# Nanobody design against an L,D-TPase catalytic domain-containing protein

The starting design was a 121-residue nanobody (VHH), modelled against loops, strands and a helical patch of an L,D-TPase catalytic domain-containing protein from unclassified Candidatus Aminicenantes.

Target sequence, possibly one domain of the protein: MADSKKRGGTALIVSKLERRLAVYKNGNLFRTYDIGLGFNGLADKRYAGDNATPEGRYAIVRKIPSSLYHKALLINYPNDEDRRWFARERAKGNIPRSVGIGGDIEIHGGGQDSLTRGCVSLDNDKMDELYALVTVGTPVTIIGTMELENYVLKTIKDD

Starting design: DVQLQESGGGSVQAGGSLTLSCTASGLISSDYSMGWYRQAPGKERELIATITSDGIPRYKDSVQGRFIITRDNTGDNTKSTVTLQMNRLKPEDTAVYYCNTLNYRTGEETWGQGTRVTVSS

Residues are numbered sequentially along each chain, without an antibody numbering scheme. All structures and binding effects are computed estimates that only experiments could confirm.

In the binder's CDR3, Leu102 rested on target Arg62 and Leu74, and Tyr104 on target Gly103 and Asp104. Binder Glu109 formed a salt bridge with target Arg62, and binder Arg105 formed one with target Asp80, near the target's like-charged Arg83. In CDR2, Asp54 lay against target Ala48 and Gly100 and hydrogen-bonded to the Gly102 backbone, while Arg58 paired with target Asp104 and Glu106. Framework residues Leu47 and Lys60 leaned on target Leu68.

Each trial made replacements in the baseline, the best binder design up to that point.

## Trial 1: Pro57→Tyr/Glu109→Gln

Following Pro57→Tyr/Glu109→Gln, predicted binding was about the same, and the baseline stayed. In CDR2, Pro57 had no steady contact, and tyrosine only grazed target Arg117. Binder Gln109 still lay against target Arg62 but lost the salt bridge, while binder Arg58 gained contacts with target Leu68 and the Asp104 backbone. The bridge may have been dispensable, or these gains may have offset it.

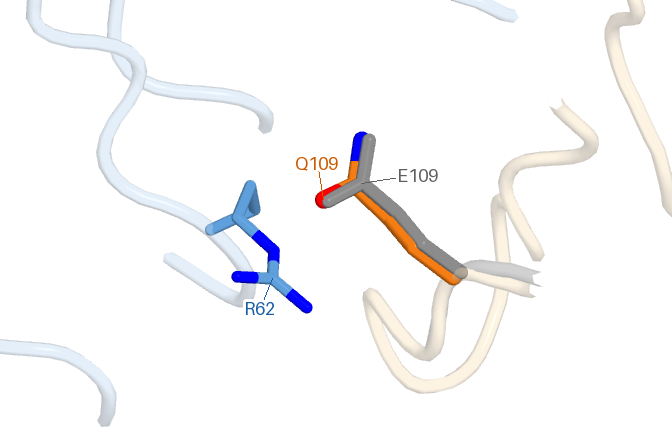
Glu109→Gln beside target Arg62, with the old side chain gray, the new one orange and the target blue. Throughout, dashed lines are the polar contacts of just the one model drawn; the description keeps to bonds found in a majority of the models.

## Trial 2: Gly107→Leu

The computed change in binding for Gly107→Leu was a large decrease. This CDR3 glycine had lightly touched target Val61 and Arg62, and with leucine the binder could not be placed reliably. The loop may lack room for a side chain here, or need a backbone shape that glycine adopts easily.

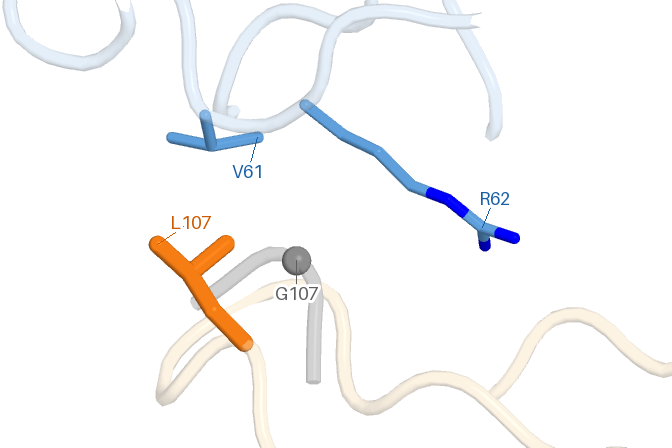
Gly107→Leu with target Val61 and Arg62.

## Trial 3: Ile56→Leu/Thr106→Tyr

Ile56→Leu/Thr106→Tyr was expected to raise affinity, and both replacements entered the baseline. In CDR2, Ile56 had brushed target Gly49 and Arg117, whereas leucine brushed only Arg117. In CDR3, Tyr106 grazed target Val61 as threonine had, and elsewhere binder Lys60 left target Leu68. These contacts did not explain the gain.

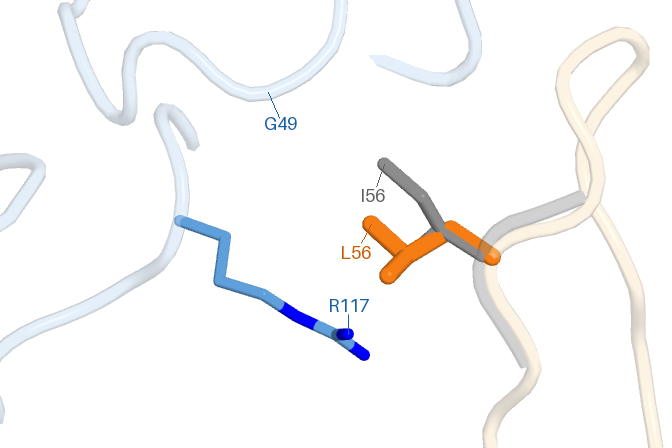
Ile56→Leu with target Gly49 and Arg117.

## Trial 4: Asp54→Tyr/Leu56→Ile

The predicted effect of Asp54→Tyr/Leu56→Ile on binding was strongly detrimental. Binder Asp54 had contacted target Ala48 and hydrogen-bonded to the Gly102 backbone, while binder Leu56 skimmed target Arg117. The variant had no dependable binding mode. A bulky ring may fit this target loop less well than a short carboxylate, although the return to Ile56 could also have contributed.

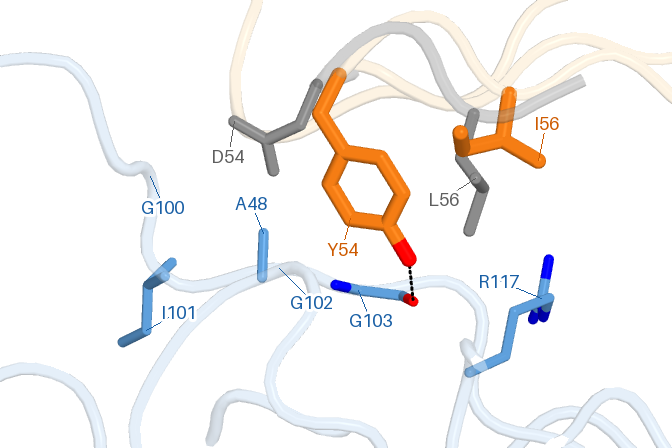
Asp54→Tyr/Leu56→Ile with target Ala48, Gly100 to Gly103, and Arg117.

## Trial 5: Arg105→Glu/Gly107→Tyr

Arg105→Glu/Gly107→Tyr was a large loss for modelled binding and left the binder's position uncertain. Binder Arg105 had paired with target Asp80, which glutamate would probably repel. Binder Gly107 had lightly touched target Val61, Arg62 and Leu74, and tyrosine added bulk where leucine had already fared badly. Either replacement could have been responsible.

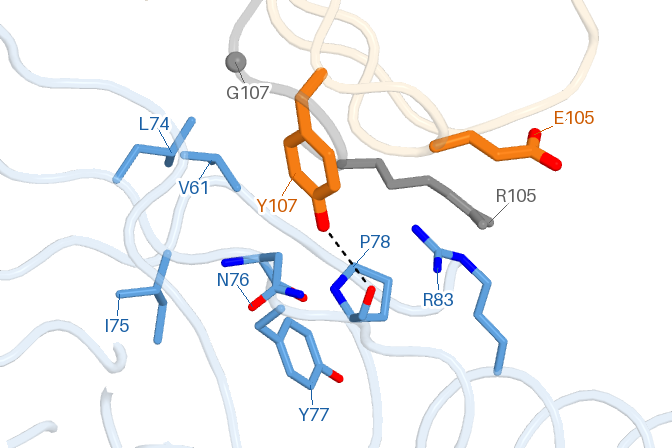
Arg105→Glu/Gly107→Tyr with target Val61, Leu74 to Pro78, and Arg83.

## Trial 6: Leu102→Glu

The computed verdict on Leu102→Glu was a severely impaired binder. The CDR3 leucine had rested on target Arg62 and Leu74, and no convincing complex emerged with glutamate. Although an acid might seem a natural partner for Arg62, the result suggested that this spot needs nonpolar contact with Leu74 and the arginine's hydrocarbon stem.

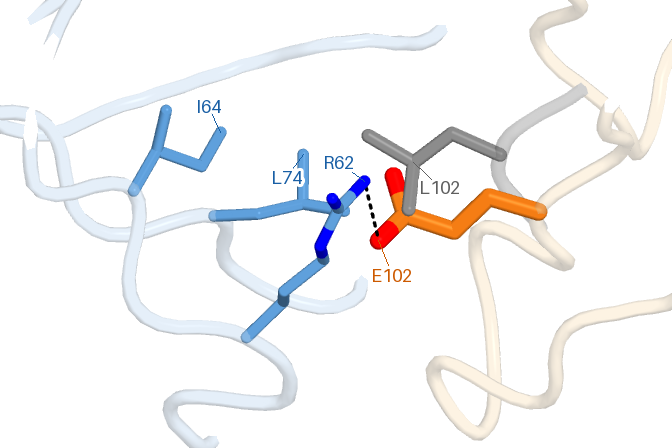
Leu102→Glu with target Arg62, Ile64 and Leu74.

## Trial 7: Thr52→Ser/Tyr104→Asp

Following Thr52→Ser/Tyr104→Asp, the complex showed much weaker predicted binding and no reliable arrangement. Thr52 in CDR2 and Tyr104 in CDR3 had both lain against target Asp104, with the tyrosine also covering target Gly103. Serine removed a methyl group, while aspartate exchanged a ring for a negative charge beside an acid. Lost packing and repulsion were both plausible causes.

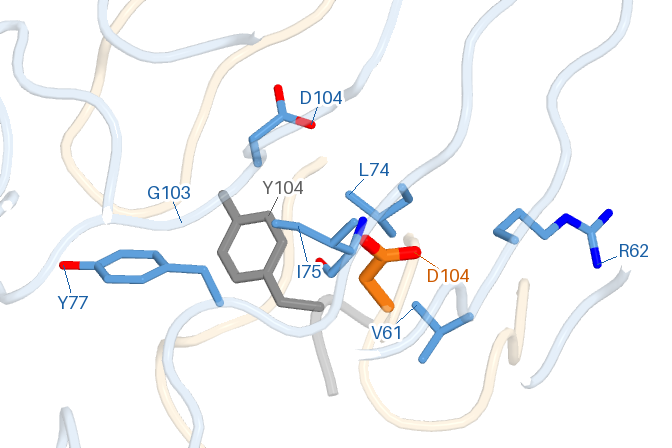
Tyr104→Asp laid onto the earlier design's pose, with target residues including Leu74, Gly103 and Asp104.

## Trial 8: Ser33→Arg

The computed change in binding for Ser33→Arg was an increase, and the variant became the baseline. The CDR1 serine had made no lasting target contact. Arginine reached target Asp104 and Glu106 and formed salt bridges with both, while binder Arg58 gave up its bridge to Asp104. A long, positive side chain apparently put an idle position to work at this acidic patch.

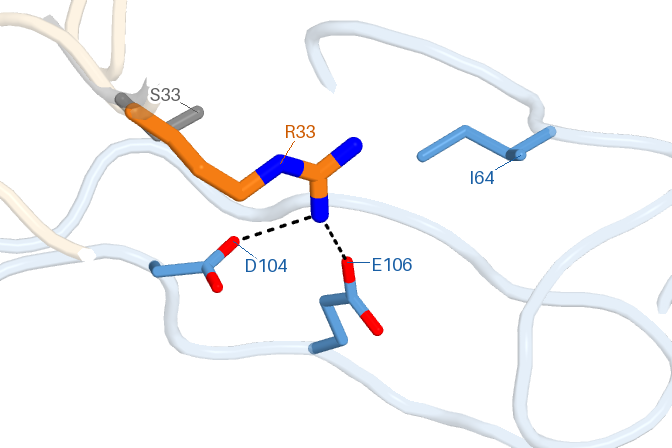
Ser33→Arg with target Ile64, Asp104 and Glu106.

## Trial 9: Arg105→Trp/Glu109→Gln

Arg105→Trp/Glu109→Gln was expected to lower affinity sharply, and its placement on the target was unresolved. The replacements removed the charges behind the CDR3 salt bridges to target Asp80 and Arg62, respectively. Because Gln109 had been tolerated in trial 1, tryptophan was the likelier cause, though it was not tested alone.

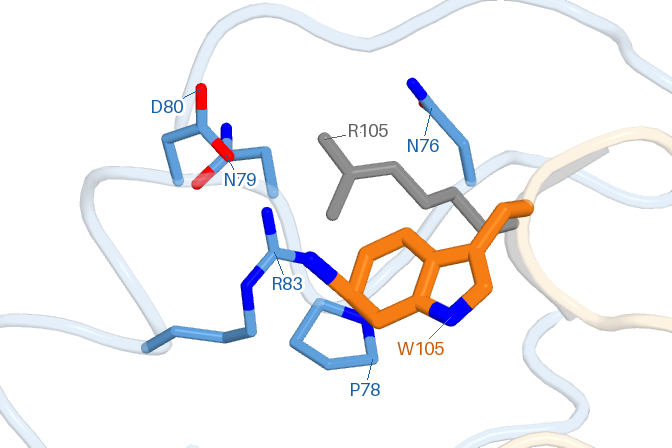
Arg105→Trp with target residues including Asp80 and Arg83.

## Trial 10: Arg58→Leu/Tyr104→Val

The modelled effect of Arg58→Leu/Tyr104→Val on binding was highly unfavorable. In this baseline, binder Arg58 hydrogen-bonded to target Tyr69 and lay against it and Arg117, whereas leucine kept only the Tyr69 packing. Binder Val104 retained target Asp104 but traded Gly103 for Leu74. Elsewhere, binder Lys60 regained target Leu68, and binder Asp54 left target Ala48. Losing the hydrogen bond or the broad aromatic ring may have mattered.

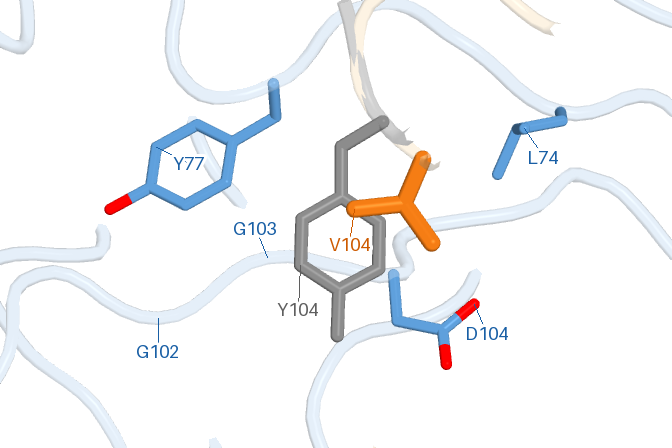
Tyr104→Val with target Leu74, Tyr77 and Gly102 to Asp104.

## Trial 11: Arg33→Gln/Glu109→Leu

Arg33→Gln/Glu109→Leu was a major loss for predicted binding. Binder Gln33 offered a hydrogen bond to target Asp104 in place of salt bridges to Asp104 and Glu106. Binder Leu109 stayed against target Arg62 but could not pair with its charge. Binder Arg58 recovered its bridge to target Asp104, which was seemingly too little to compensate.

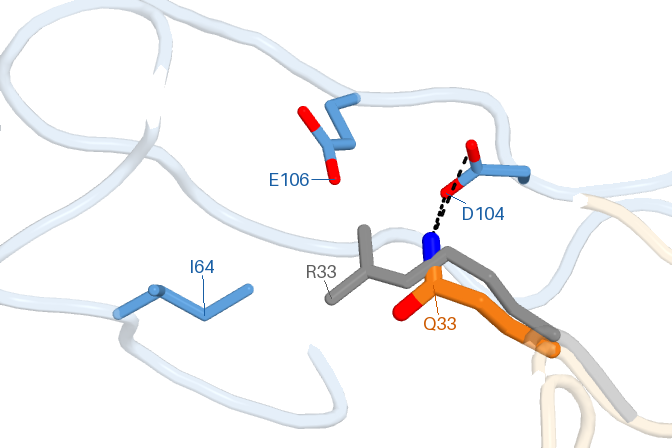
Arg33→Gln with target Ile64, Asp104 and Glu106.

## Trial 12: Arg58→Phe/Leu102→Tyr

For Arg58→Phe/Leu102→Tyr, the prediction was a far poorer binder, with no trustworthy pose. Phenylalanine could not supply binder Arg58's hydrogen bond to target Tyr69. Tyrosine may have been too large for the place binder Leu102 occupied against target Arg62 and Leu74. The two effects could not be separated.

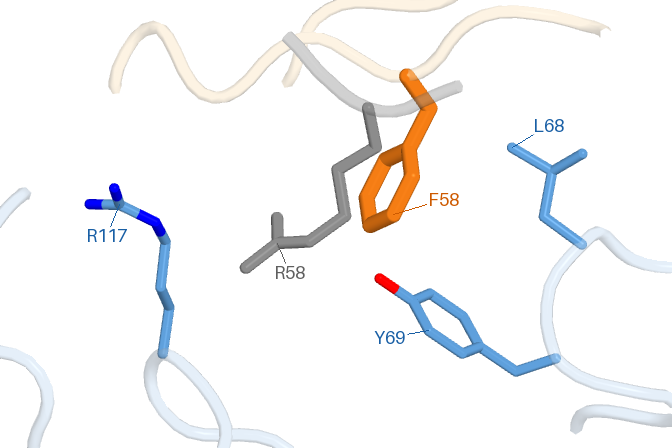
Arg58→Phe with target Leu68, Tyr69 and Arg117.

## Trial 13: Tyr104→Ile/Tyr106→Thr

Following Tyr104→Ile/Tyr106→Thr, modelled binding was greatly impaired. Binder Ile104 still met target Gly103 and Asp104, and binder Thr106 still grazed target Val61. Between them, however, binder Arg105 lost its salt bridge to target Asp80. Exchanging the flanking rings for smaller, branched side chains may have shifted this stretch of CDR3.

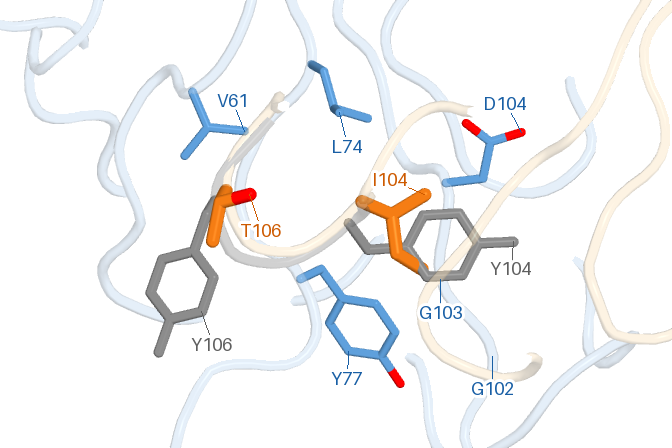
Tyr104→Ile/Tyr106→Thr with target residues including Val61, Gly103 and Asp104.

## Trial 14: Thr50→Lys/Arg58→Gln

The predicted change in binding for Thr50→Lys/Arg58→Gln was an increase, and both CDR2 replacements were carried forward. Thr50 had only brushed target Leu68, whereas lysine lay against it and formed salt bridges with target Asp104 and Glu106. Binder Gln58 merely skimmed target Leu68 and Tyr69, giving up the Tyr69 hydrogen bond but also removing a positive charge near target Arg117.

Binder Asp54 regained its hydrogen bond to the target Gly102 backbone, while binder Thr52 and Leu56 lost their packing on target Asp104 and Arg117, respectively. Together, the replacements plausibly moved a positive charge to a more suitable place.

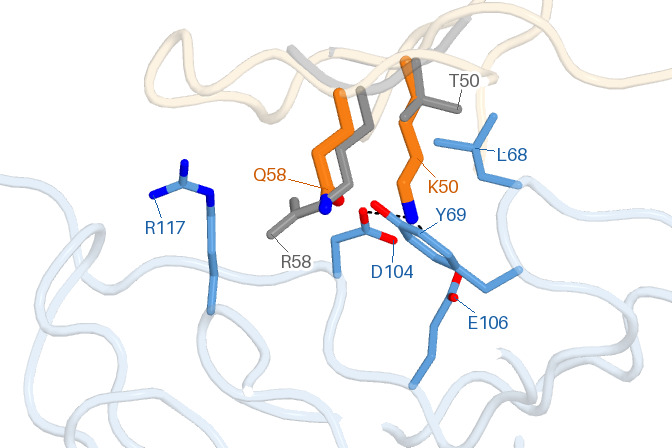
Thr50→Lys/Arg58→Gln with target Leu68, Tyr69, Asp104, Glu106 and Arg117.

## Trial 15: Asp54→Tyr/Leu102→Trp

Asp54→Tyr/Leu102→Trp was expected to reduce affinity greatly, and no well-defined complex was found. Binder Asp54 had fitted against target Ala48, Gly100 and the Gly102 backbone, and binder Leu102 against target Arg62 and Leu74. Large rings may have crowded either site, consistent with trials 4 and 12, though neither replacement was isolated.

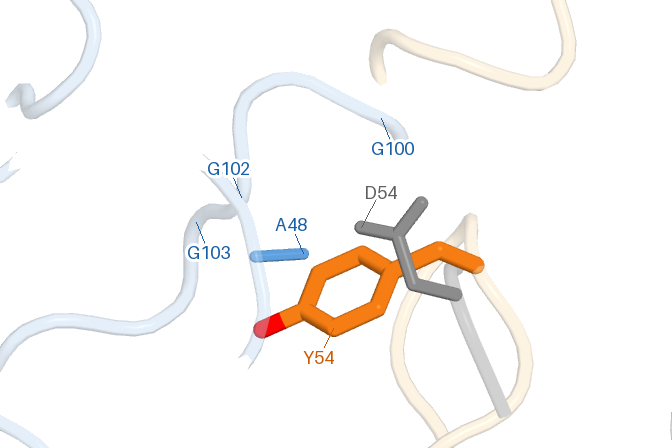
Asp54→Tyr with target Ala48, Gly100, Gly102 and Gly103.

## Trial 16: Tyr104→Arg/Tyr106→Thr

The computed effect of Tyr104→Arg/Tyr106→Thr on binding was strongly detrimental. Binder Arg104 kept contact with target Gly103 and hydrogen-bonded to the Gly102 backbone, but no longer rested on target Asp104. Binder position 106 still grazed target Val61, while binder Gly107 lost its backbone hydrogen bond to target Arg62. Either replacement might have disturbed the seating of CDR3.

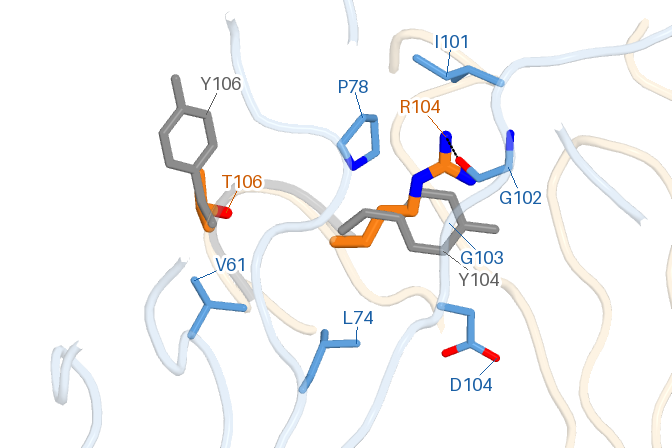
Tyr104→Arg/Tyr106→Thr with target residues including Val61 and Gly102 to Asp104.

## Trial 17: Tyr104→Arg

Tyr104→Arg alone was a large loss for predicted binding, even with binder Tyr106 retained. Arginine again met target Gly103 and the Gly102 backbone, giving up the tyrosine's contact with target Asp104 and forming no salt bridge. Binder Lys50 gained packing on that aspartate. The position appeared to need the ring's shape more than a positive charge.

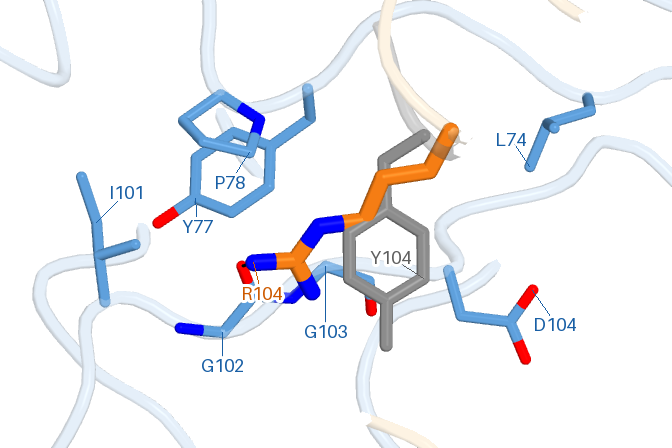
Tyr104→Arg with target residues including Leu74, Tyr77 and Gly102 to Asp104.

## The final design and what the target wants

The best design came from trial 14 and was predicted to bind far better than the start. It carried Ser33→Arg/Thr50→Lys/Ile56→Leu/Arg58→Gln/Thr106→Tyr, and its interface was modelled with confidence.

Final design: DVQLQESGGGSVQAGGSLTLSCTASGLISSDYRMGWYRQAPGKERELIAKITSDGLPQYKDSVQGRFIITRDNTGDNTKSTVTLQMNRLKPEDTAVYYCNTLNYRYGEETWGQGTRVTVSS

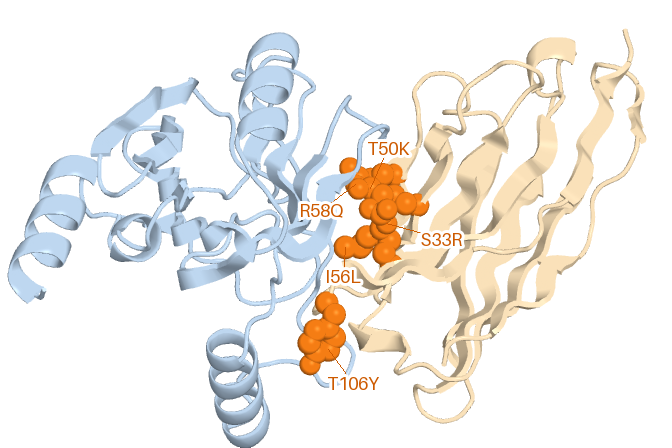
The whole final complex, with the target pale blue, the binder pale orange and side chains that differ from the start as orange spheres.

The predictions favored long, positive side chains at binder positions 33 and 50, both reaching target Asp104 and Glu106. In CDR3, they favored a medium-sized nonpolar Leu102 against target Arg62 and Leu74, an aromatic Tyr104 over target Gly103 and Asp104, and Gly107 with its backbone bonded to target Arg62.

Support for a short, polar Asp54 at the target's glycine-rich loop and a positive Arg105 opposite target Asp80 came only from paired replacements, as did support for binder Leu56, Gln58 and Tyr106. The final interface also had binder Asp31 paired with target Arg83, binder Leu47 on target Ser67 and Leu68, and binder Glu109 paired with target Arg62, although the need for that last charge was unclear.

The clearest things to avoid in the binder were an acid at 102, arginine at 104 and bulk at 107. Variants with rings at 54 or 102, smaller residues at 104 or no positive charge at 105 also fared poorly. Added charge was predicted to help where it reached a partner from a little-used position, and to hurt where it displaced close packing.